Scientist: The target is a YopX protein domain-containing protein from Eubacteriales: MREILFKAKQTNNAQWVEGYFFKDGESNCYIQQGDTGLYYLVNPVTVCEFTGFYDTSVRRIFESDILRVWHSEKPEDFTDFLVYFCEPTGSRVAVSLNSKLEVYDLFKLTLAVRYEVVDNAYDNMEKISEVMLNA

The starting nanobody is: QVQLQESGGGLVQAGGSLRLSCAASGTDSGPIFTGWYRQAPGKQREWVAGIFLKDYTGYADFVKGRFTISRDNAKNTVFLQMNSLKPEDTAVYYCNRWFEGPLGAVGPWGKGTQVTVSS

In silico complex, binder last:
Amino acid sequence: MREILFKAKQTNNAQWVEGYFFKDGESNCYIQQGDTGLYYLVNPVTVCEFTGFYDTSVRRIFESDILRVWHSEKPEDFTDFLVYFCEPTGSRVAVSLNSKLEVYDLFKLTLAVRYEVVDNAYDNMEKISEVMLNA
Amino acid sequence: QVQLQESGGGLVQAGGSLRLSCAASGTDSGPIFTGWYRQAPGKQREWVAGIFLKDYTGYADFVKGRFTISRDNAKNTVFLQMNSLKPEDTAVYYCNRWFEGPLGAVGPWGKGTQVTVSS
Repeated sequence: MREILFKAKQTNNAQWVEGYFFKDGESNCYIQQGDTGLYYLVNPVTVCEFTGFYDTSVRRIFESDILRVWHSEKPEDFTDFLVYFCEPTGSRVAVSLNSKLEVYDLFKLTLAVRYEVVDNAYDNMEKISEVMLNA
Repeated sequence: QVQLQESGGGLVQAGGSLRLSCAASGTDSGPIFTGWYRQAPGKQREWVAGIFLKDYTGYADFVKGRFTISRDNAKNTVFLQMNSLKPEDTAVYYCNRWFEGPLGAVGPWGKGTQVTVSS
């Protein structure tokens, strides 16, 4: 069973926190961290849903994560993908961060021998912007 | 097919302001990313500012604090408010969008809009 989890950036220090997302009656957004029970005020535009998939290091893959997928044992032989939730189809997908802009169902990338979360678009918008320059 | 039209450029004195517009026409599937870029004579095109998915904004270091990217409610027009302009901001400014879908529709670059900042 997939856990219903989120991550978002805290408003006071911009650090990521994972857990349950909720709003109070005054439009404040929080994440309650599951293991501590502590509440953190978060920036709602940075809220990322857990995809239900883990990378090969057993880290949770969230919406807007940048997932590195290796094609061989060479450390430079990889493609980075932006993970996102395609709302019209309800699918969790990944798009290659290169001029090909290839879109895959996220499940298909999890069949690779090695893939790891290496960044998130909310931390590195320049990486997203570079795709546009090479397209 | 989506077509993008940049406008709002012009000649302005240093310290002045301009507001650039990036209007989309045609049907689109919703952008993953919309960005403003610029290219000065003899230089490579460089990223200036962007909006990602949920209206999350980001800026290149050389414009931080001076430029503001925003989007209208219909998401058909993206703006770049340019304040405290400097002569080094002189360039042709372009917008482009990255759309979700199998073709990854990043359209061809348009002609852009010229911004000229005199000292």

Colleague: All structures and binding outcomes here are computer predictions, not measurements.

Scientist: Numbering each chain sequentially, would leucine in place of Trp98 and isoleucine in place of Val106, both in the binder's CDR3, be a step backward?

Colleague: No, predicted binding stands still, and the starting design remains the incumbent. Leucine keeps the target's Leu101 and Met132 but loses the rest of tryptophan's hydrophobic patch, and isoleucine loses target Ala135. The large ring may be dispensable.

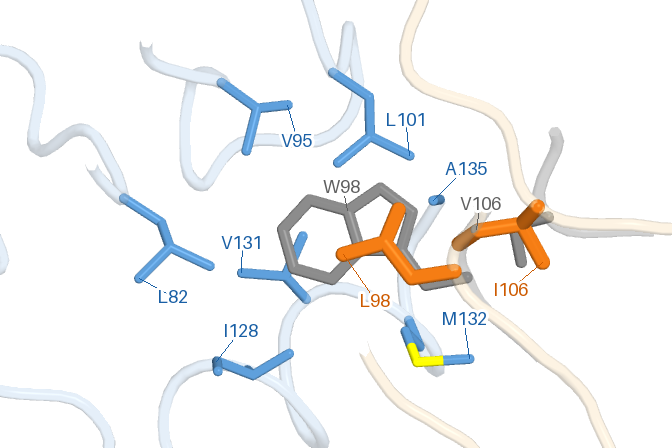
Leucine in place of Trp98 and isoleucine in place of Val106 near target Leu101 and Met132, with old side chains gray, new ones orange and target residues blue. The close-ups each come from a single predicted structure, whose polar contacts are dashed; the text counts only contacts that most of the models share.

Scientist: Will tyrosine in place of Ile32 in CDR1, with aspartate in place of Glu100 in CDR3, make binding worse?

Colleague: No, it is predicted to improve, and both carry forward. Tyrosine retains target Tyr84, reaches Leu82 and hydrogen-bonds to Ser64, which isoleucine's side chain cannot do. Aspartate leaves target Tyr84 for Cys86 and Glu87, bonding to the latter's backbone. Either mutation could be responsible.

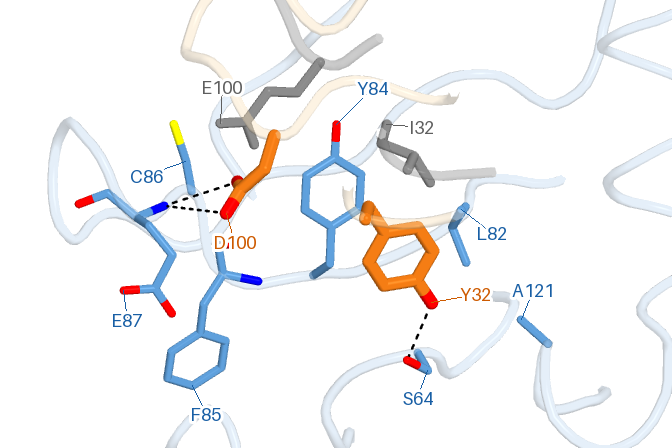
Tyrosine in place of Ile32 and aspartate in place of Glu100, near target Ser64, Tyr84 and Glu87.

Scientist: In CDR2, is leucine in place of Gly50 with asparagine in place of Tyr56 neutral for binding?

Colleague: No, it is predicted to be very detrimental, and no reliable complex emerges. The binder's Tyr56 hydrogen-bonds to target Lys9 and lies against Val45, Thr46, Tyr122 and Met125. Asparagine probably cannot cover that surface, and leucine may crowd target Met125.

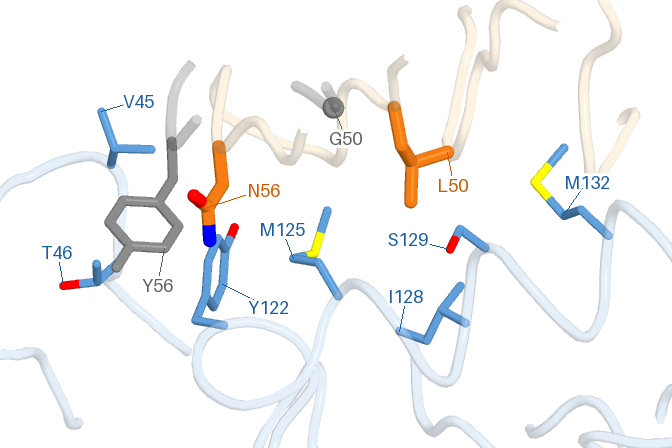
Leucine in place of Gly50 and asparagine in place of Tyr56, near target Tyr122 and Met125.

Scientist: Would valine in place of Lys54, serine in place of Tyr56 and, in CDR3, tyrosine in place of Leu103 be a setback?

Colleague: Yes, predicted binding worsens sharply. Valine touches target Val45 and Tyr122 but forfeits lysine's salt bridge to Glu63 and hydrogen bond to Val47's backbone. Serine loses nearly all the ring's contacts, while the new tyrosine only grazes target Val103.

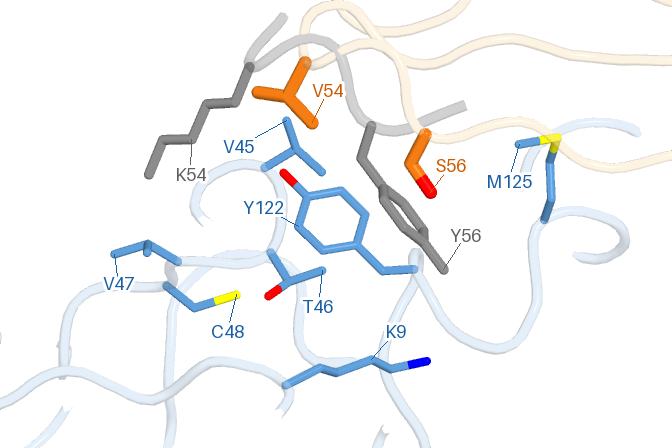
Valine in place of Lys54 and serine in place of Tyr56, near target Val45 and Tyr122.

Scientist: With one mutation per CDR, threonine in place of Ser29, leucine in place of Tyr56 and threonine in place of Pro102, will it bind worse?

Colleague: Yes, far worse in the prediction, with no dependable placement. The incumbent's Ser29 skims target Pro88, and its Pro102 rests on target Thr89. Losing the binder's Tyr56 is a recurring suspect, though no step isolates it.

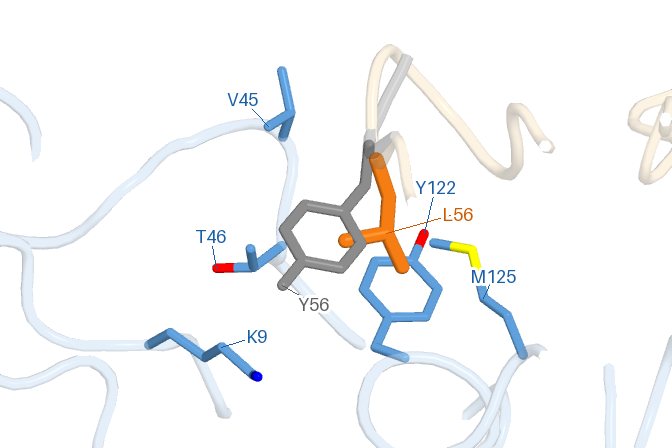
Leucine in place of Tyr56, overlaid on the incumbent's pose near target Lys9 and Tyr122.

Scientist: Is valine in place of Lys54 with tryptophan in place of Thr57, both in CDR2, a neutral change?

Colleague: No, computed binding suffers greatly, and the new contacts are uncertain. Valine cannot make lysine's polar links, and tryptophan may be too bulky where threonine just brushes target Met125.

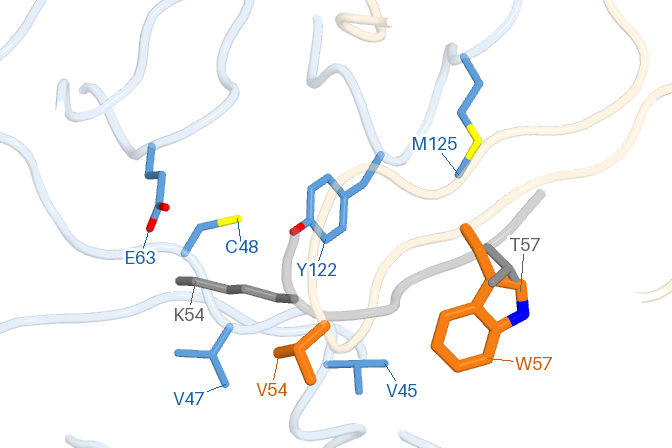
Valine in place of Lys54 and tryptophan in place of Thr57, overlaid on the incumbent's pose near target Glu63 and Met125.

Scientist: Would arginine in place of Tyr32, with threonine in place of Phe52 in CDR2, be a step backward?

Colleague: Yes, predicted binding falls steeply, leaving no trustworthy arrangement. Two rings disappear: one against target Leu82 and Tyr84, the other against Ala121, Tyr122 and Met125. Charged or small replacements plausibly suit these largely nonpolar surfaces poorly.

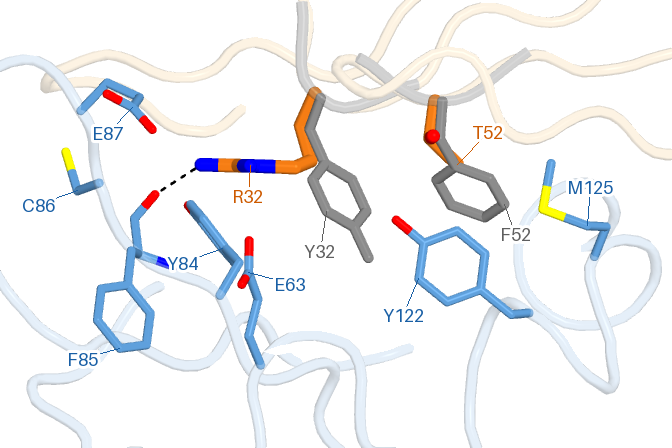
Arginine in place of Tyr32 and threonine in place of Phe52, near target Tyr84 and Tyr122.

Scientist: Is a variant with serine in place of Thr57, plus alanine in place of Gly101 and glutamate in place of Val106 in CDR3, going to bind worse?

Colleague: Yes, it is expected to bind much worse, and its position is unresolved. The first two sites hardly meet the target, but valine sits against target Leu101, Met132 and Ala135, where burying a charge could be costly.

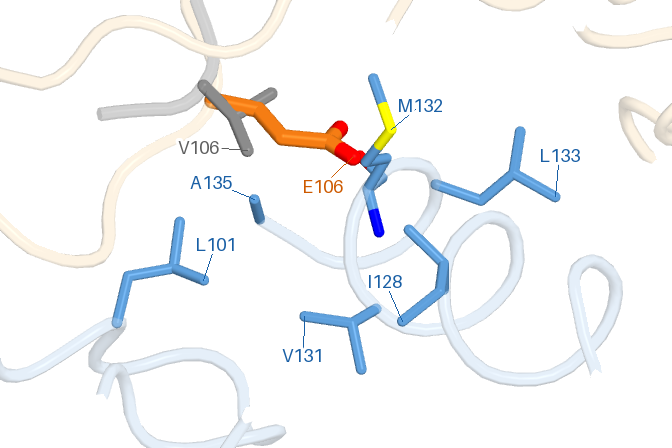
Glutamate in place of Val106, overlaid on the incumbent's pose near target Leu101 and Met132.

Scientist: Is proline in place of Tyr56 with phenylalanine in place of Thr57 neutral?

Colleague: No, it is highly detrimental as modelled, with no convincing complex. Proline removes tyrosine's aromatic surface and hydroxyl and may distort CDR2. A ring next door apparently cannot compensate.

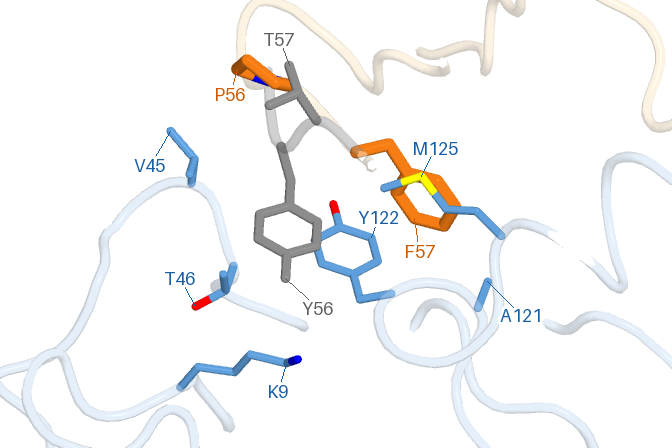
Proline in place of Tyr56 and phenylalanine in place of Thr57, overlaid on the incumbent's pose near target Tyr122 and Met125.

Scientist: Would glutamate in place of Asp55 in CDR2 and phenylalanine in place of Leu103 set the binder back?

Colleague: Yes, predicted binding worsens greatly, and the fit becomes uncertain. The contacts don't explain it: aspartate only grazes target Val45, and leucine has no consistent partner.

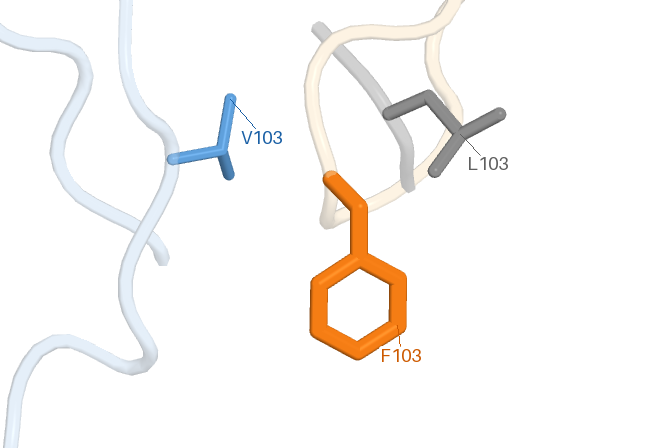
Phenylalanine in place of Leu103, shown with target Val103.

Scientist: Will serine in place of Lys54 and leucine in place of Asp100 weaken binding?

Colleague: No, predicted binding improves, and both join the incumbent. Serine trades lysine's links for hydrogen bonds to target Tyr122 and the Val45 backbone. Leucine moves from target Cys86 and Glu87 onto Tyr84, a suitable nonpolar partner, which also bonds to the binder's Gly101 backbone. The two contributions cannot be separated.

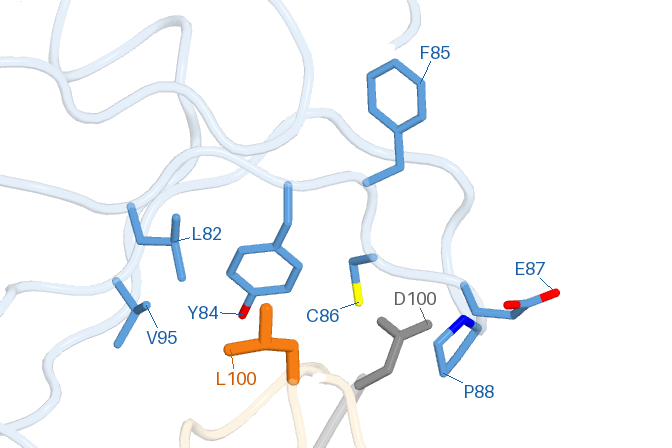
Leucine in place of Asp100, near target Tyr84, Cys86 and Glu87.

Scientist: Within CDR3, is aspartate in place of Asn96 with arginine in place of Leu100 neutral?

Colleague: No, it is predicted to be detrimental. Arginine keeps target Tyr84 and adds a salt bridge and backbone hydrogen bond with Glu87. Aspartate, like asparagine, lies against target Met132. Stripping water from the new charges may cost more than those bonds repay.

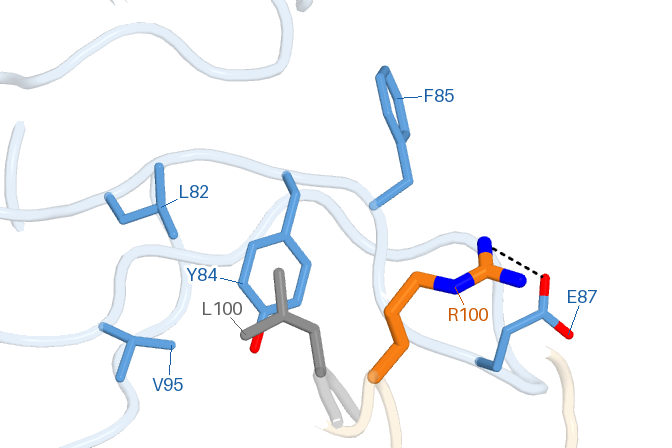
Arginine in place of Leu100, near target Tyr84 and Glu87.

Scientist: Would tryptophan in place of Phe52 and leucine in place of Gly101 be a step backward?

Colleague: Yes, a large one for computed binding. Tryptophan keeps phenylalanine's partners and adds target Ile128, while leucine reaches target Pro88 but loses glycine's backbone bond to Tyr84. The added bulk may strain either loop.

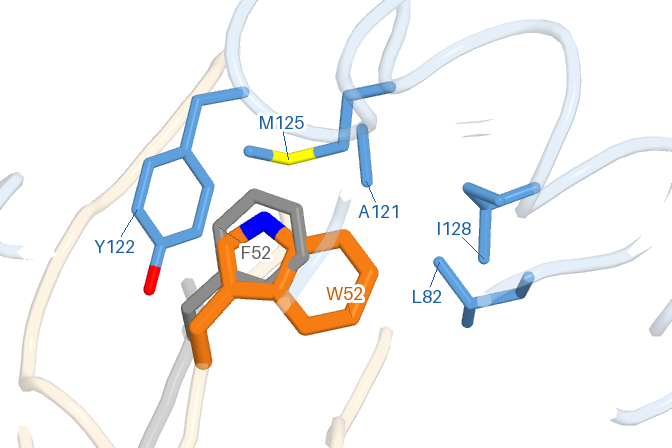
Tryptophan in place of Phe52, near target Tyr122, Met125 and Ile128.

Scientist: With serine in place of Gly58 in CDR2 and asparagine in place of Gly101, will it bind worse?

Colleague: Yes, worse by prediction. Serine settles against target Met125, which the binder's Tyr56 loses. Asparagine exchanges glycine's bond to target Tyr84 for one to Glu87's backbone, and touches Cys86 and Pro88. Glycine's compactness or flexibility may matter at either site.

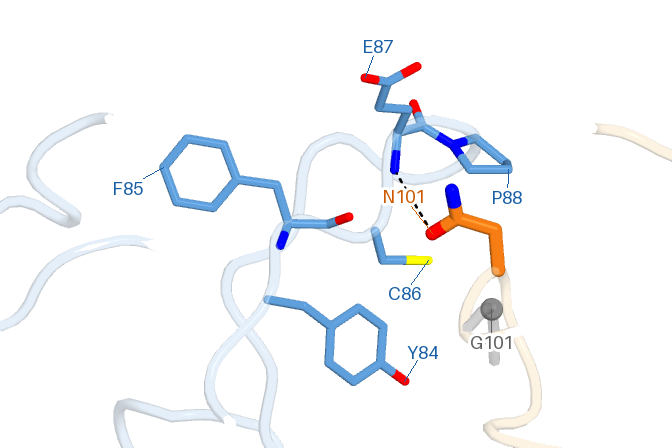
Asparagine in place of Gly101, near target Cys86, Glu87 and Pro88.

Scientist: Is it neutral to combine glycine in place of Asp55, leucine in place of Trp98 and alanine in place of Gly104?

Colleague: No, it is predicted to be beneficial, and all three are kept. Alanine, in CDR3, turns a glancing touch on target Val95 into firm contact. Leucine retains only target Met132, and glycine, like aspartate, skims Val45. With so much tryptophan contact lost, the contacts alone don't explain the gain.

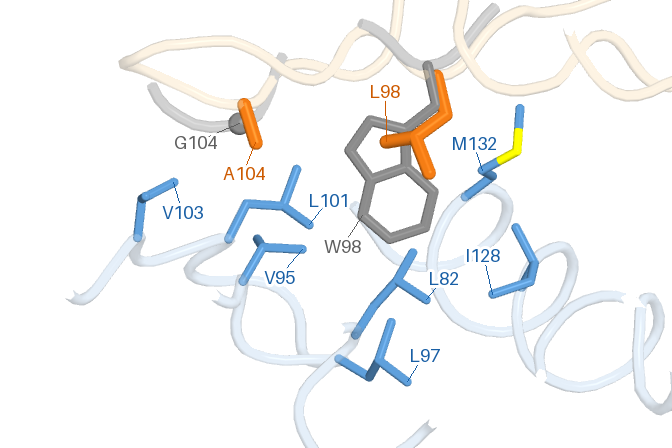
Leucine in place of Trp98 and alanine in place of Gly104, near target Val95 and Met132.

Scientist: Which design comes out best?

Colleague: This one, confidently modelled and predicted to bind far better than the start: QVQLQESGGGLVQAGGSLRLSCAASGTDSGPYFTGWYRQAPGKQREWVAGIFLSGYTGYADFVKGRFTISRDNAKNTVFLQMNSLKPEDTAVYYCNRLFLGPLAAVGPWGKGTQVTVSS

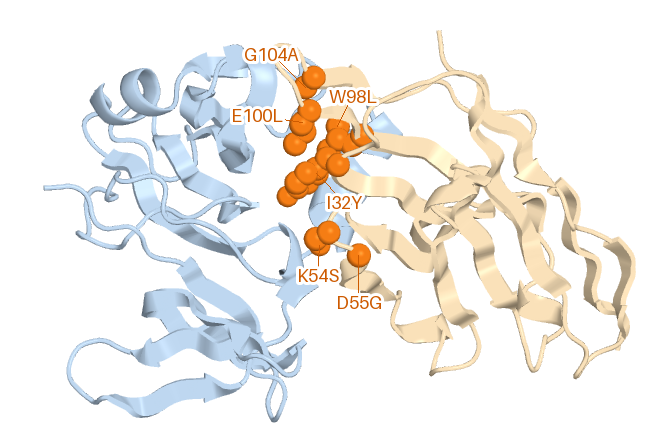
The final complex, with the target pale blue, the binder pale orange and side chains that differ from the start as orange spheres.

Scientist: What does this target want from a binder?

Colleague: The predictions favor aromatic rings at binder positions 52 and 56, against the target's helical Tyr122 and Met125, beside a small hydrogen-bonding serine at binder position 54. The binder's Phe33, Tyr37, Trp47 and Trp109 cover the target from Met125 to Leu133, though no step tests them.

Against the target's strands, they favor the binder's Tyr32, which both packs and hydrogen-bonds, and nonpolar Leu100 and Ala104, with Gly101 retained. Modest hydrophobic residues, the binder's Leu98 and Val106, suffice beside target Met132.

They disfavor replacing the binder's Tyr56, enlarging its Gly101 or putting acidic side chains beside target Met132, and extra contacts alone guarantee nothing. Since every step combines mutations, each preference remains an inference.